Side-chain preferences of a minibinder against a Halobacillus DUF1878 family protein

The target, a DUF1878 family protein from Halobacillus, has the sequence: MEREDSYKDLHFQVHLLLNVKEMKHYPFTQMVIKHGLTEAEYLETIRLFEELEHTYEQDQEDGLIDHSPLLIHFAGMLCYKMPVEATIMAMYEENIHPSLTDRLLKLIRI

The starting design, an 89-residue minibinder, has the sequence: SEILEKGKEFIKKLAKNDPIALIRFLDVIVEGEVFLEEILDIIKNFATPEELEELKDVYEFIEEARDFMKELLPEAKKKFRKIAKKLRQ

Here is the predicted structure of the unmutated complex.
């Protein structure tokens, strides 16, 4: 009984926080909350970003021009709860791996 | 179900022909699933017992649509991983 009311209160309190002016600067964080990622799913997502950033840097050092495999890999491994293009845009806007996300956005939008 | 199998066939065809379009299609599915969850939550939390019984068939239809979307997502993720492996060759 009281646990159910506490959960409802917490959900309401999270919604209030999402509407605070400063959250507009954290579109990726808002998306994680909106799409209901668990902590494990969030950490896996962060690890995917880091893995792809390393791959991107290595591919650039190797002179690779076609980065389509990175986008497809990201699309395949990204948590199923997260939309691919919107996530990349949110990452870019939140300044998370901006070089990688800029490249990936250009691949989707061309 | 027949609809689910047709959905899986559409994903296979799209993955072969236009992976970028498949990304966009799946993003619509992901956002649609979230939207349907919100509708279900609103009905559950705000409908009276009489309204909930009256809406039962609609509620179940929306649940089935949400579940359909959830089942398509793993199939598409599998296809993207296959494509990524091919591009490394």
């Amino acid at each position: 009984m009281e646990r159910e009311d506490s959960y409802k209160d917490l959900h309401f309190q999270v919604h209030l926080l999402l509407n605070v002016k400063e959250m507009k600067h954290y579109p990726f964080t808002q998306m994680v909350i909106k799409h209901g990622l668990t902590e494990a799913e969030y950490l896996e997502t962060i690890r995917l970003f880091e893995e792809l950033e390393h791959t991107y840097e290595q591919d650039q050092e190797d002179g690779l021009i076609d980065h389509s495999p990175l986008l497809i890999h990201f699309a395949g491994m990204l948590c199923y709860k997260m939309p691919v293009e919107a996530t990349i845009m949110a990452m870019y806007e939140e300044n998370i791996h901006p070089s990688l996300t800029d490249r990936l956005l250009k691949l989707i939008r061309i | 179900s027949e609809i689910l199998e047709k959905g899986k066939e559409f994903i296979k065809k799209l993955a072969k022909n236009d992976p970028i379009a498949l990304i966009r299609f799946l993003d619509v599915i992901v956002e649609g699933e979230v939207f349907l969850e919100e509708i279900l939550d609103i009905i559950k939390n705000f409908a009276t017992p009489e309204e909930l019984e009256e809406l039962k068939d609609v509620y179940e239809f929306i649940e089935e649509a949400r579940d359909f979307m959830k089942e398509l997502l793993p199939e598409a993720k599998k296809k993207f991983r296959k494509i990524a492996k091919k591009l490394r060759q």

The site centres on target residues P69 to E85, which run from a helix through a loop bearing Y80 into the next helix, with target I108 nearby. The binder's second helix sets I23 against target L71, A75 and V84, and D27 against target P83 and V84. Its third helix lies along the target from P69 to Y80.

All structures and binding changes described here are computational predictions, not observations. Each round edits the current lead, which is at first the starting design, and edited positions always belong to the binder.

1. In silico, I23->Y, D27->I and K77->V together should greatly lower affinity. No reliable complex emerges, so the cause cannot be isolated. Tyrosine may crowd the hydrophobic patch that I23 occupies, while isoleucine and valine cannot reproduce the hydrogen bonds that D27 and K77 make to the target backbone.

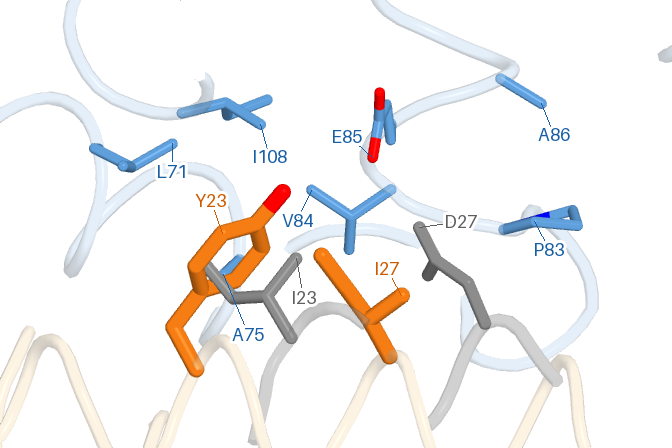
I23->Y and D27->I, with old side chains in gray, new ones in orange, and target residues including L71, A75 and V84 in blue. Dashes in these pictures mark polar contacts in a single prediction; some don't hold up in repeat predictions, and the text doesn't count them.

2. The mutant carrying R81->T and A84->T looks like a wash in the prediction, and is not kept. On the third helix, T81 gives up arginine's hydrogen bond to the target G76 backbone and its contact with M77, while T84 still meets target H73. The arginine thus appears dispensable in this pairing.

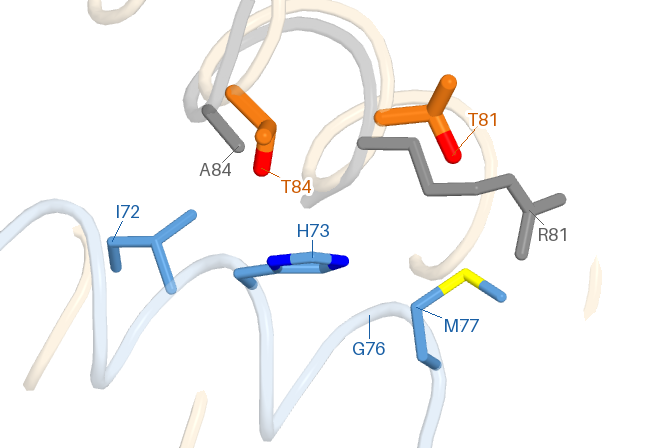
R81->T and A84->T beside target I72, H73, G76 and M77.

3. With V30->W and K77->F, the modelled grip on the target loosens sharply, and the binder has no dependable placement. V30 ordinarily rests against target M82 and P83, and K77 bonds to the backbone of target A75 and L78. Large rings may fit poorly around this loop, though either edit could be responsible.

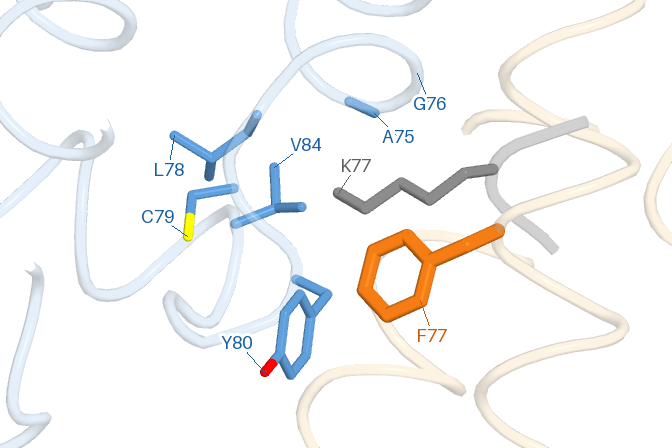
K77->F near target A75, G76, L78 and Y80.

4. By computation, F80->L should raise affinity, and the variant becomes the current lead. Phenylalanine spans target I72, A75 and G76, whereas leucine keeps only A75, and binder I23 now reaches target I72. The smaller side chain may let the two binder helices settle more comfortably on the target helix.

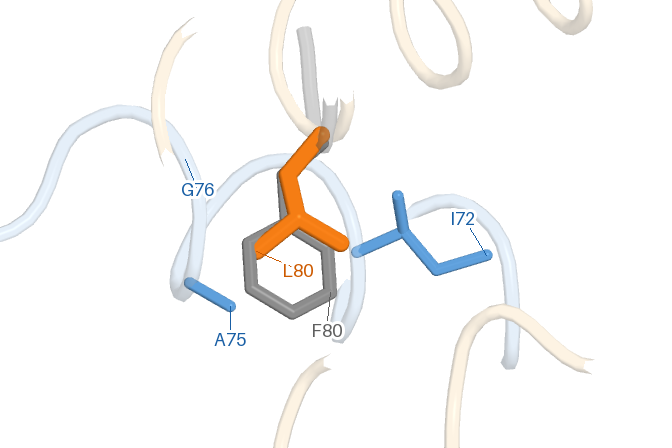
F80->L against target I72, A75 and G76.

5. The mutant combining D27->L, V34->I and R88->Q looks like a large step backward in the model, with no trustworthy bound structure. V34 and R88 contribute little contact in the current lead, so suspicion falls on D27, whose hydrogen bonds to the backbone of target V84 and E85 leucine cannot make.

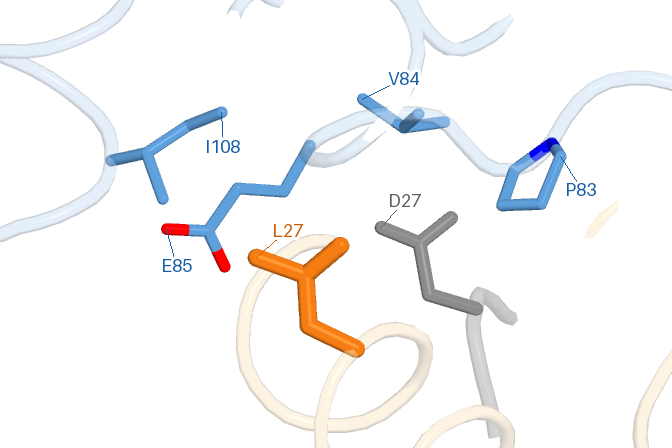
D27->L beside target P83, V84, E85 and I108.

6. The predicted grip of the R88->L variant loosens. Arginine, near the binder's C terminus, only grazes target T55, whereas leucine lies against target P69 and H73. The contacts do not explain the decline, and they show that added packing need not improve a design.

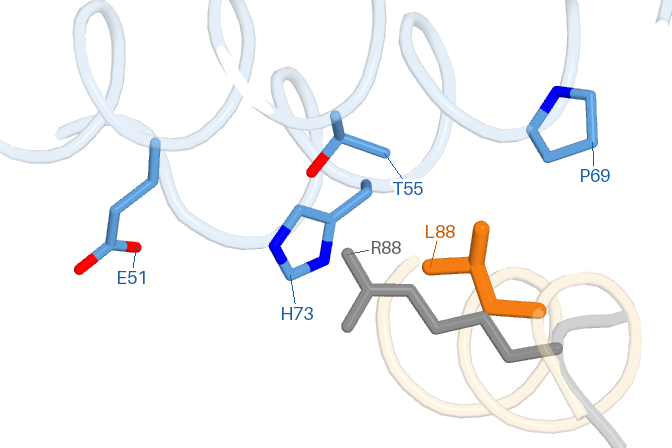
R88->L among target E51, T55, P69 and H73.

7. In silico, K77->W should lower affinity substantially. Tryptophan meets target Y80 and keeps the hydrogen bond to L78, but the bond to A75 disappears, as does that from binder R81 to target G76. Since round 2 tolerates the latter loss, the ring's bulk may be the greater problem.

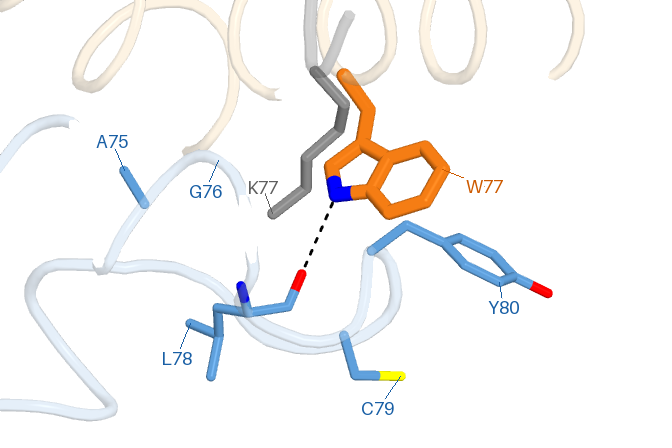
K77->W near target A75, G76, L78 and Y80.

8. The E31->N mutant looks neutral in the model and is set aside. Contact between this second-helix position and target P83 becomes marginal, while binder L80 picks up target G76. Neither the glutamate's charge nor its reach seems important.

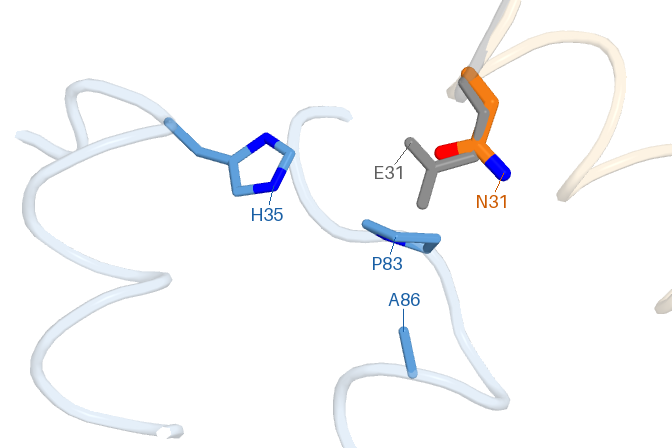
E31->N beside target H35, P83 and A86.

9. With I20->M and L80->F, the computed grip loosens. M20 keeps target L71 but loses I108. The restored phenylalanine reclaims target I72, while binder P19 and I23 lose touch with it. This agrees with round 4, although methionine may share the blame.

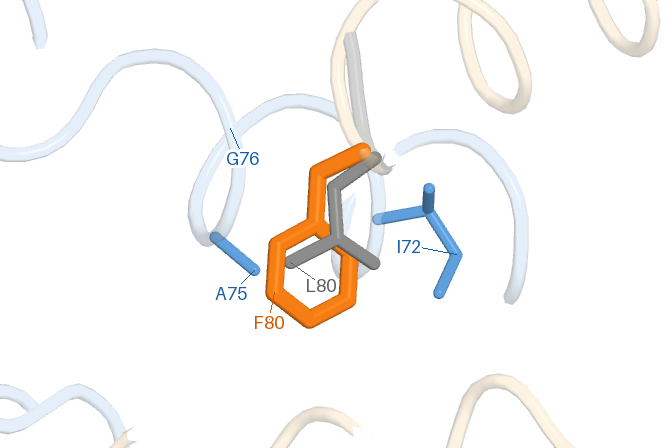
L80->F against target I72, A75 and G76.

10. Together, I23->K, R24->D and E31->Y are predicted to lower affinity severely, and no credible complex forms. Lysine would bring charge into the hydrophobic patch around target L71 and V84, and aspartate cannot donate arginine's hydrogen bonds to the backbone of target I108 and I110. Both are plausible causes, but neither is tested alone.

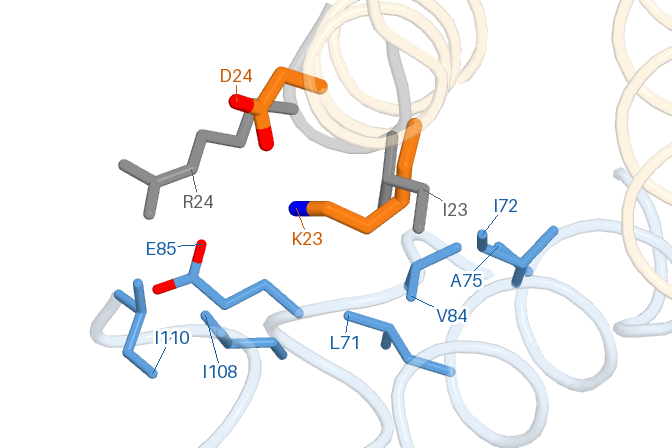
I23->K and R24->D near target L71, V84, I108 and I110.

11. The mutant carrying I23->L, E31->D and A84->P looks like a major setback in the prediction, and its placement is uncertain. Proline probably distorts the third helix where A84 meets target I72 and H73, though the altered branching at position 23 may also matter.

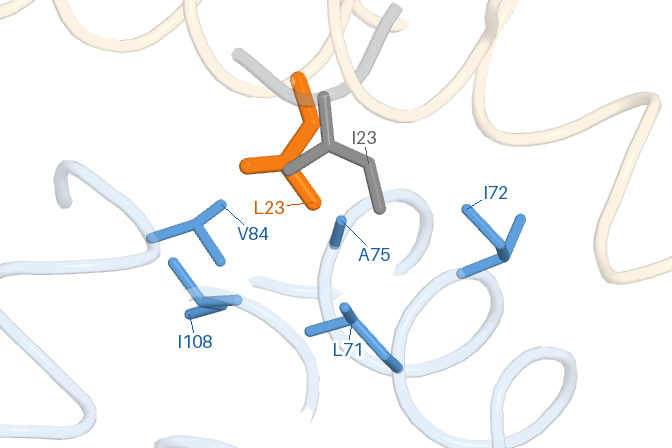
I23->L among target L71, I72, A75, V84 and I108.

12. With L80->F and R81->H, the modelled grip loosens greatly. Binder I23 again loses target I72, and binder I20 loses target L71. Histidine retains target M77 but no hydrogen bond to G76. Because threonine forfeits that bond without evident cost, poor fit of the adjacent rings is a likelier explanation.

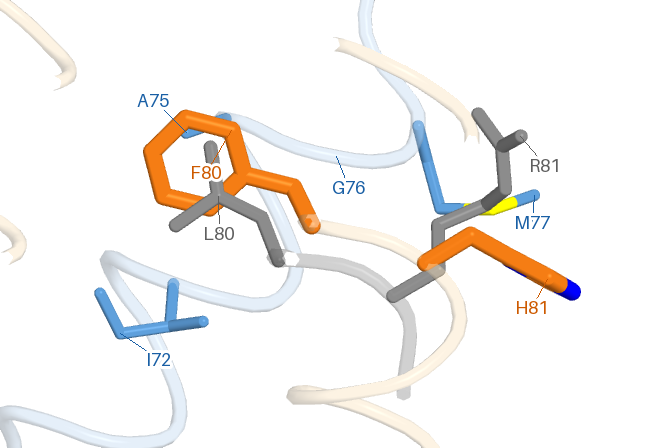
L80->F and R81->H beside target I72, A75, G76 and M77.

13. In silico, L26->E and L73->Y should lower affinity. Both add hydrogen bonds to the target backbone, E26 at V84 and Y73 at Y80, where the leucines offer only nonpolar contact. However, binder E31 loses target P83, binder K77 loses target G76, and binder R81 no longer bonds to that glycine. The new bonds may come at the expense of overall seating.

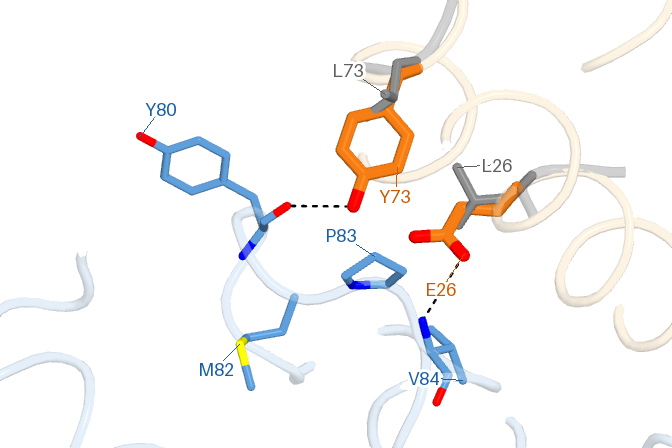
L73->Y and L26->E near target Y80, M82, P83 and V84, with the old binder superimposed on the new pose.

14. The D27->M mutant looks like a large step backward in the model. Methionine touches target E85 and I108 but abandons the backbone hydrogen bonds to V84 and E85, and binder I23 loses target V84. This single edit suggests that aspartate caps the exposed amides at the start of a target helix, consistent with rounds 1 and 5.

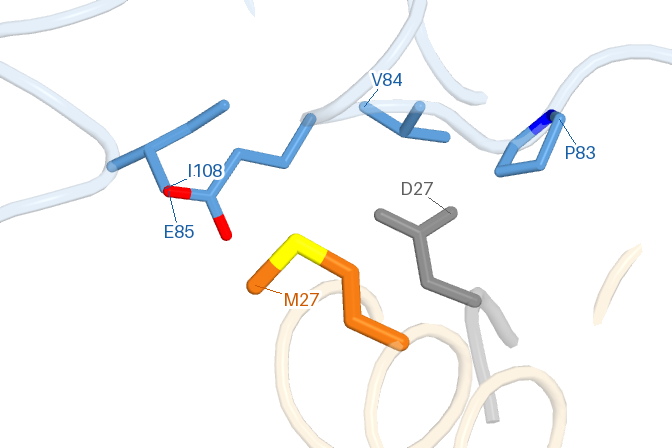
D27->M beside target P83, V84, E85 and I108.

15. With N45->F and P74->E, the predicted grip tightens, and both edits enter the current lead. Position 45, previously without a stable partner, forms a backbone hydrogen bond with target K8, while position 74 stays out of contact. Binder V30 gains target K81 and M82, and binder V34 gains target H35. The second helix appears to engage more fully, but neither edit can be credited alone.

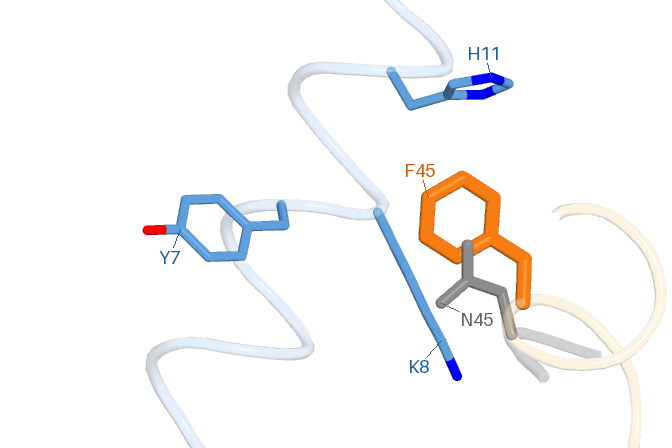
N45->F near target Y7, K8 and H11, with the old binder superimposed on the new pose.

16. By computation, K70->P and I83->A should lower affinity. P70 preserves lysine's contact with target Y80, but A83 scarcely reaches target I72, which isoleucine covers. Lost hydrophobic contact, strain from proline in the third helix, or both may be responsible.

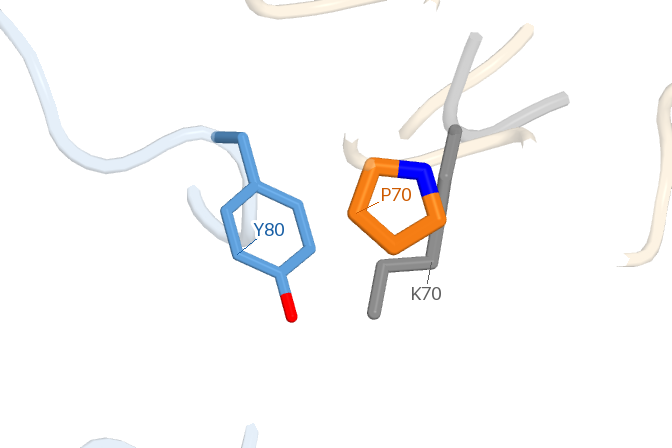
K70->P beside target Y80.

17. The mutant combining E33->R and K77->E looks like a wash in the model and is not retained. R33 turns a glancing contact with target Y80 into packing and a hydrogen bond. E77 bonds to the target backbone at Y80 instead of A75 and L78. Position 77 may therefore accept a flexible polar residue of either charge, unless R33 masks a loss.

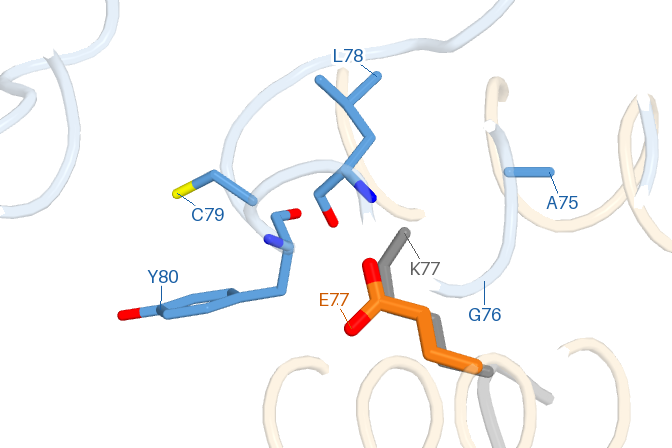
K77->E near target A75, G76, L78 and Y80.

18. With E2->G, L26->K and E33->Y, the computed grip tightens, and all three edits join the current lead. Y33 lies against target Y80 and hydrogen bonds to it, where glutamate only brushes it. G2 has no stable target partner, K26 makes only faint contacts, and binder K77 loses its bond to target A75. Tyrosine is the most evident contributor, although it is not isolated.

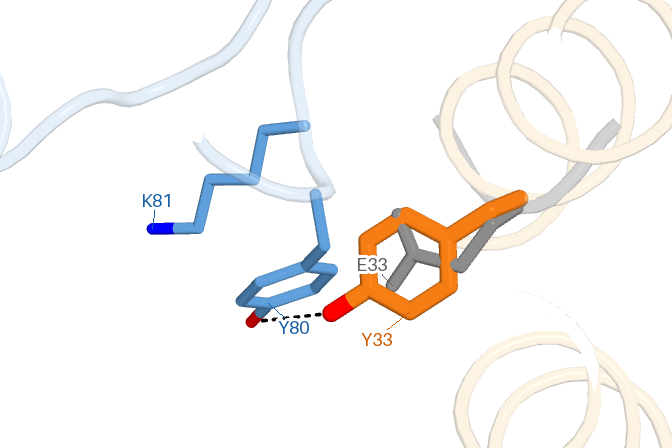
E33->Y beside target Y80 and K81.

19. In silico, the reversion F45->N should leave affinity about unchanged, so the current lead keeps F45. Asparagine touches target Y7 in place of K8, while binder D41 bonds to target Y7 and binder F46 takes over target K8. Neighbours apparently compensate, which cautions against attributing round 15 to the phenylalanine ring.

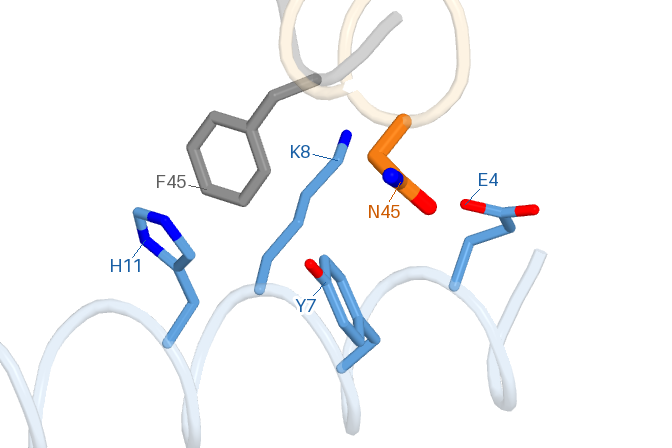
F45->N near target E4, Y7, K8 and H11.

The best design overall comes from round 18 and carries E2->G, L26->K, E33->Y, N45->F, P74->E and F80->L. It is predicted to bind far better than the starting design, through a confidently modelled interface.

Its sequence is: SGILEKGKEFIKKLAKNDPIALIRFKDVIVEGYVFLEEILDIIKFFATPEELEELKDVYEFIEEARDFMKELLEEAKKKLRKIAKKLRQ

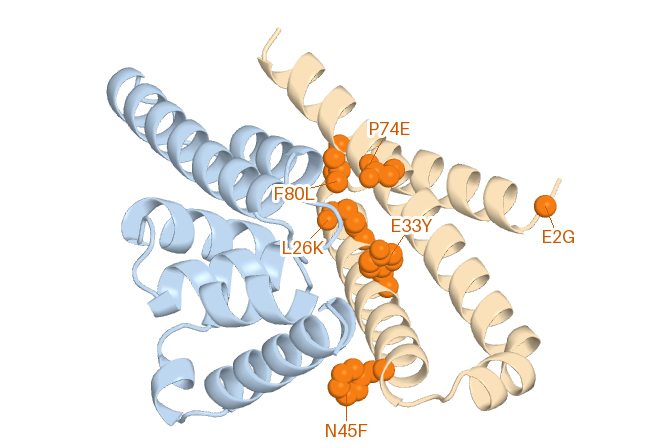
The final complex, with the target in pale blue, the binder in pale orange, and side chains that differ from the start as orange spheres.

Taken together, the predictions favor a binder with an aliphatic centre: I23 against target L71, A75 and V84, and leucine rather than phenylalanine at binder position 80, with I83 and A84 beside target I72. Around this centre they favor polar side chains that bond to the target backbone, above all aspartate at position 27, along with a flexible polar residue at 77 and probably arginine at 24. Tyrosine at 33, facing target Y80, has support only from a combined edit, while positions 31 and 45 tolerate asparagine.

The predictions disfavor hydrophobic replacements at binder positions 27 and 77, and leucine at 88. Less certainly, they argue against bulk or charge at 23 and against introducing proline into the third helix. Extra contacts are not favored for their own sake, particularly where they disturb the hydrophobic centre or displace the aspartate's hydrogen bonds.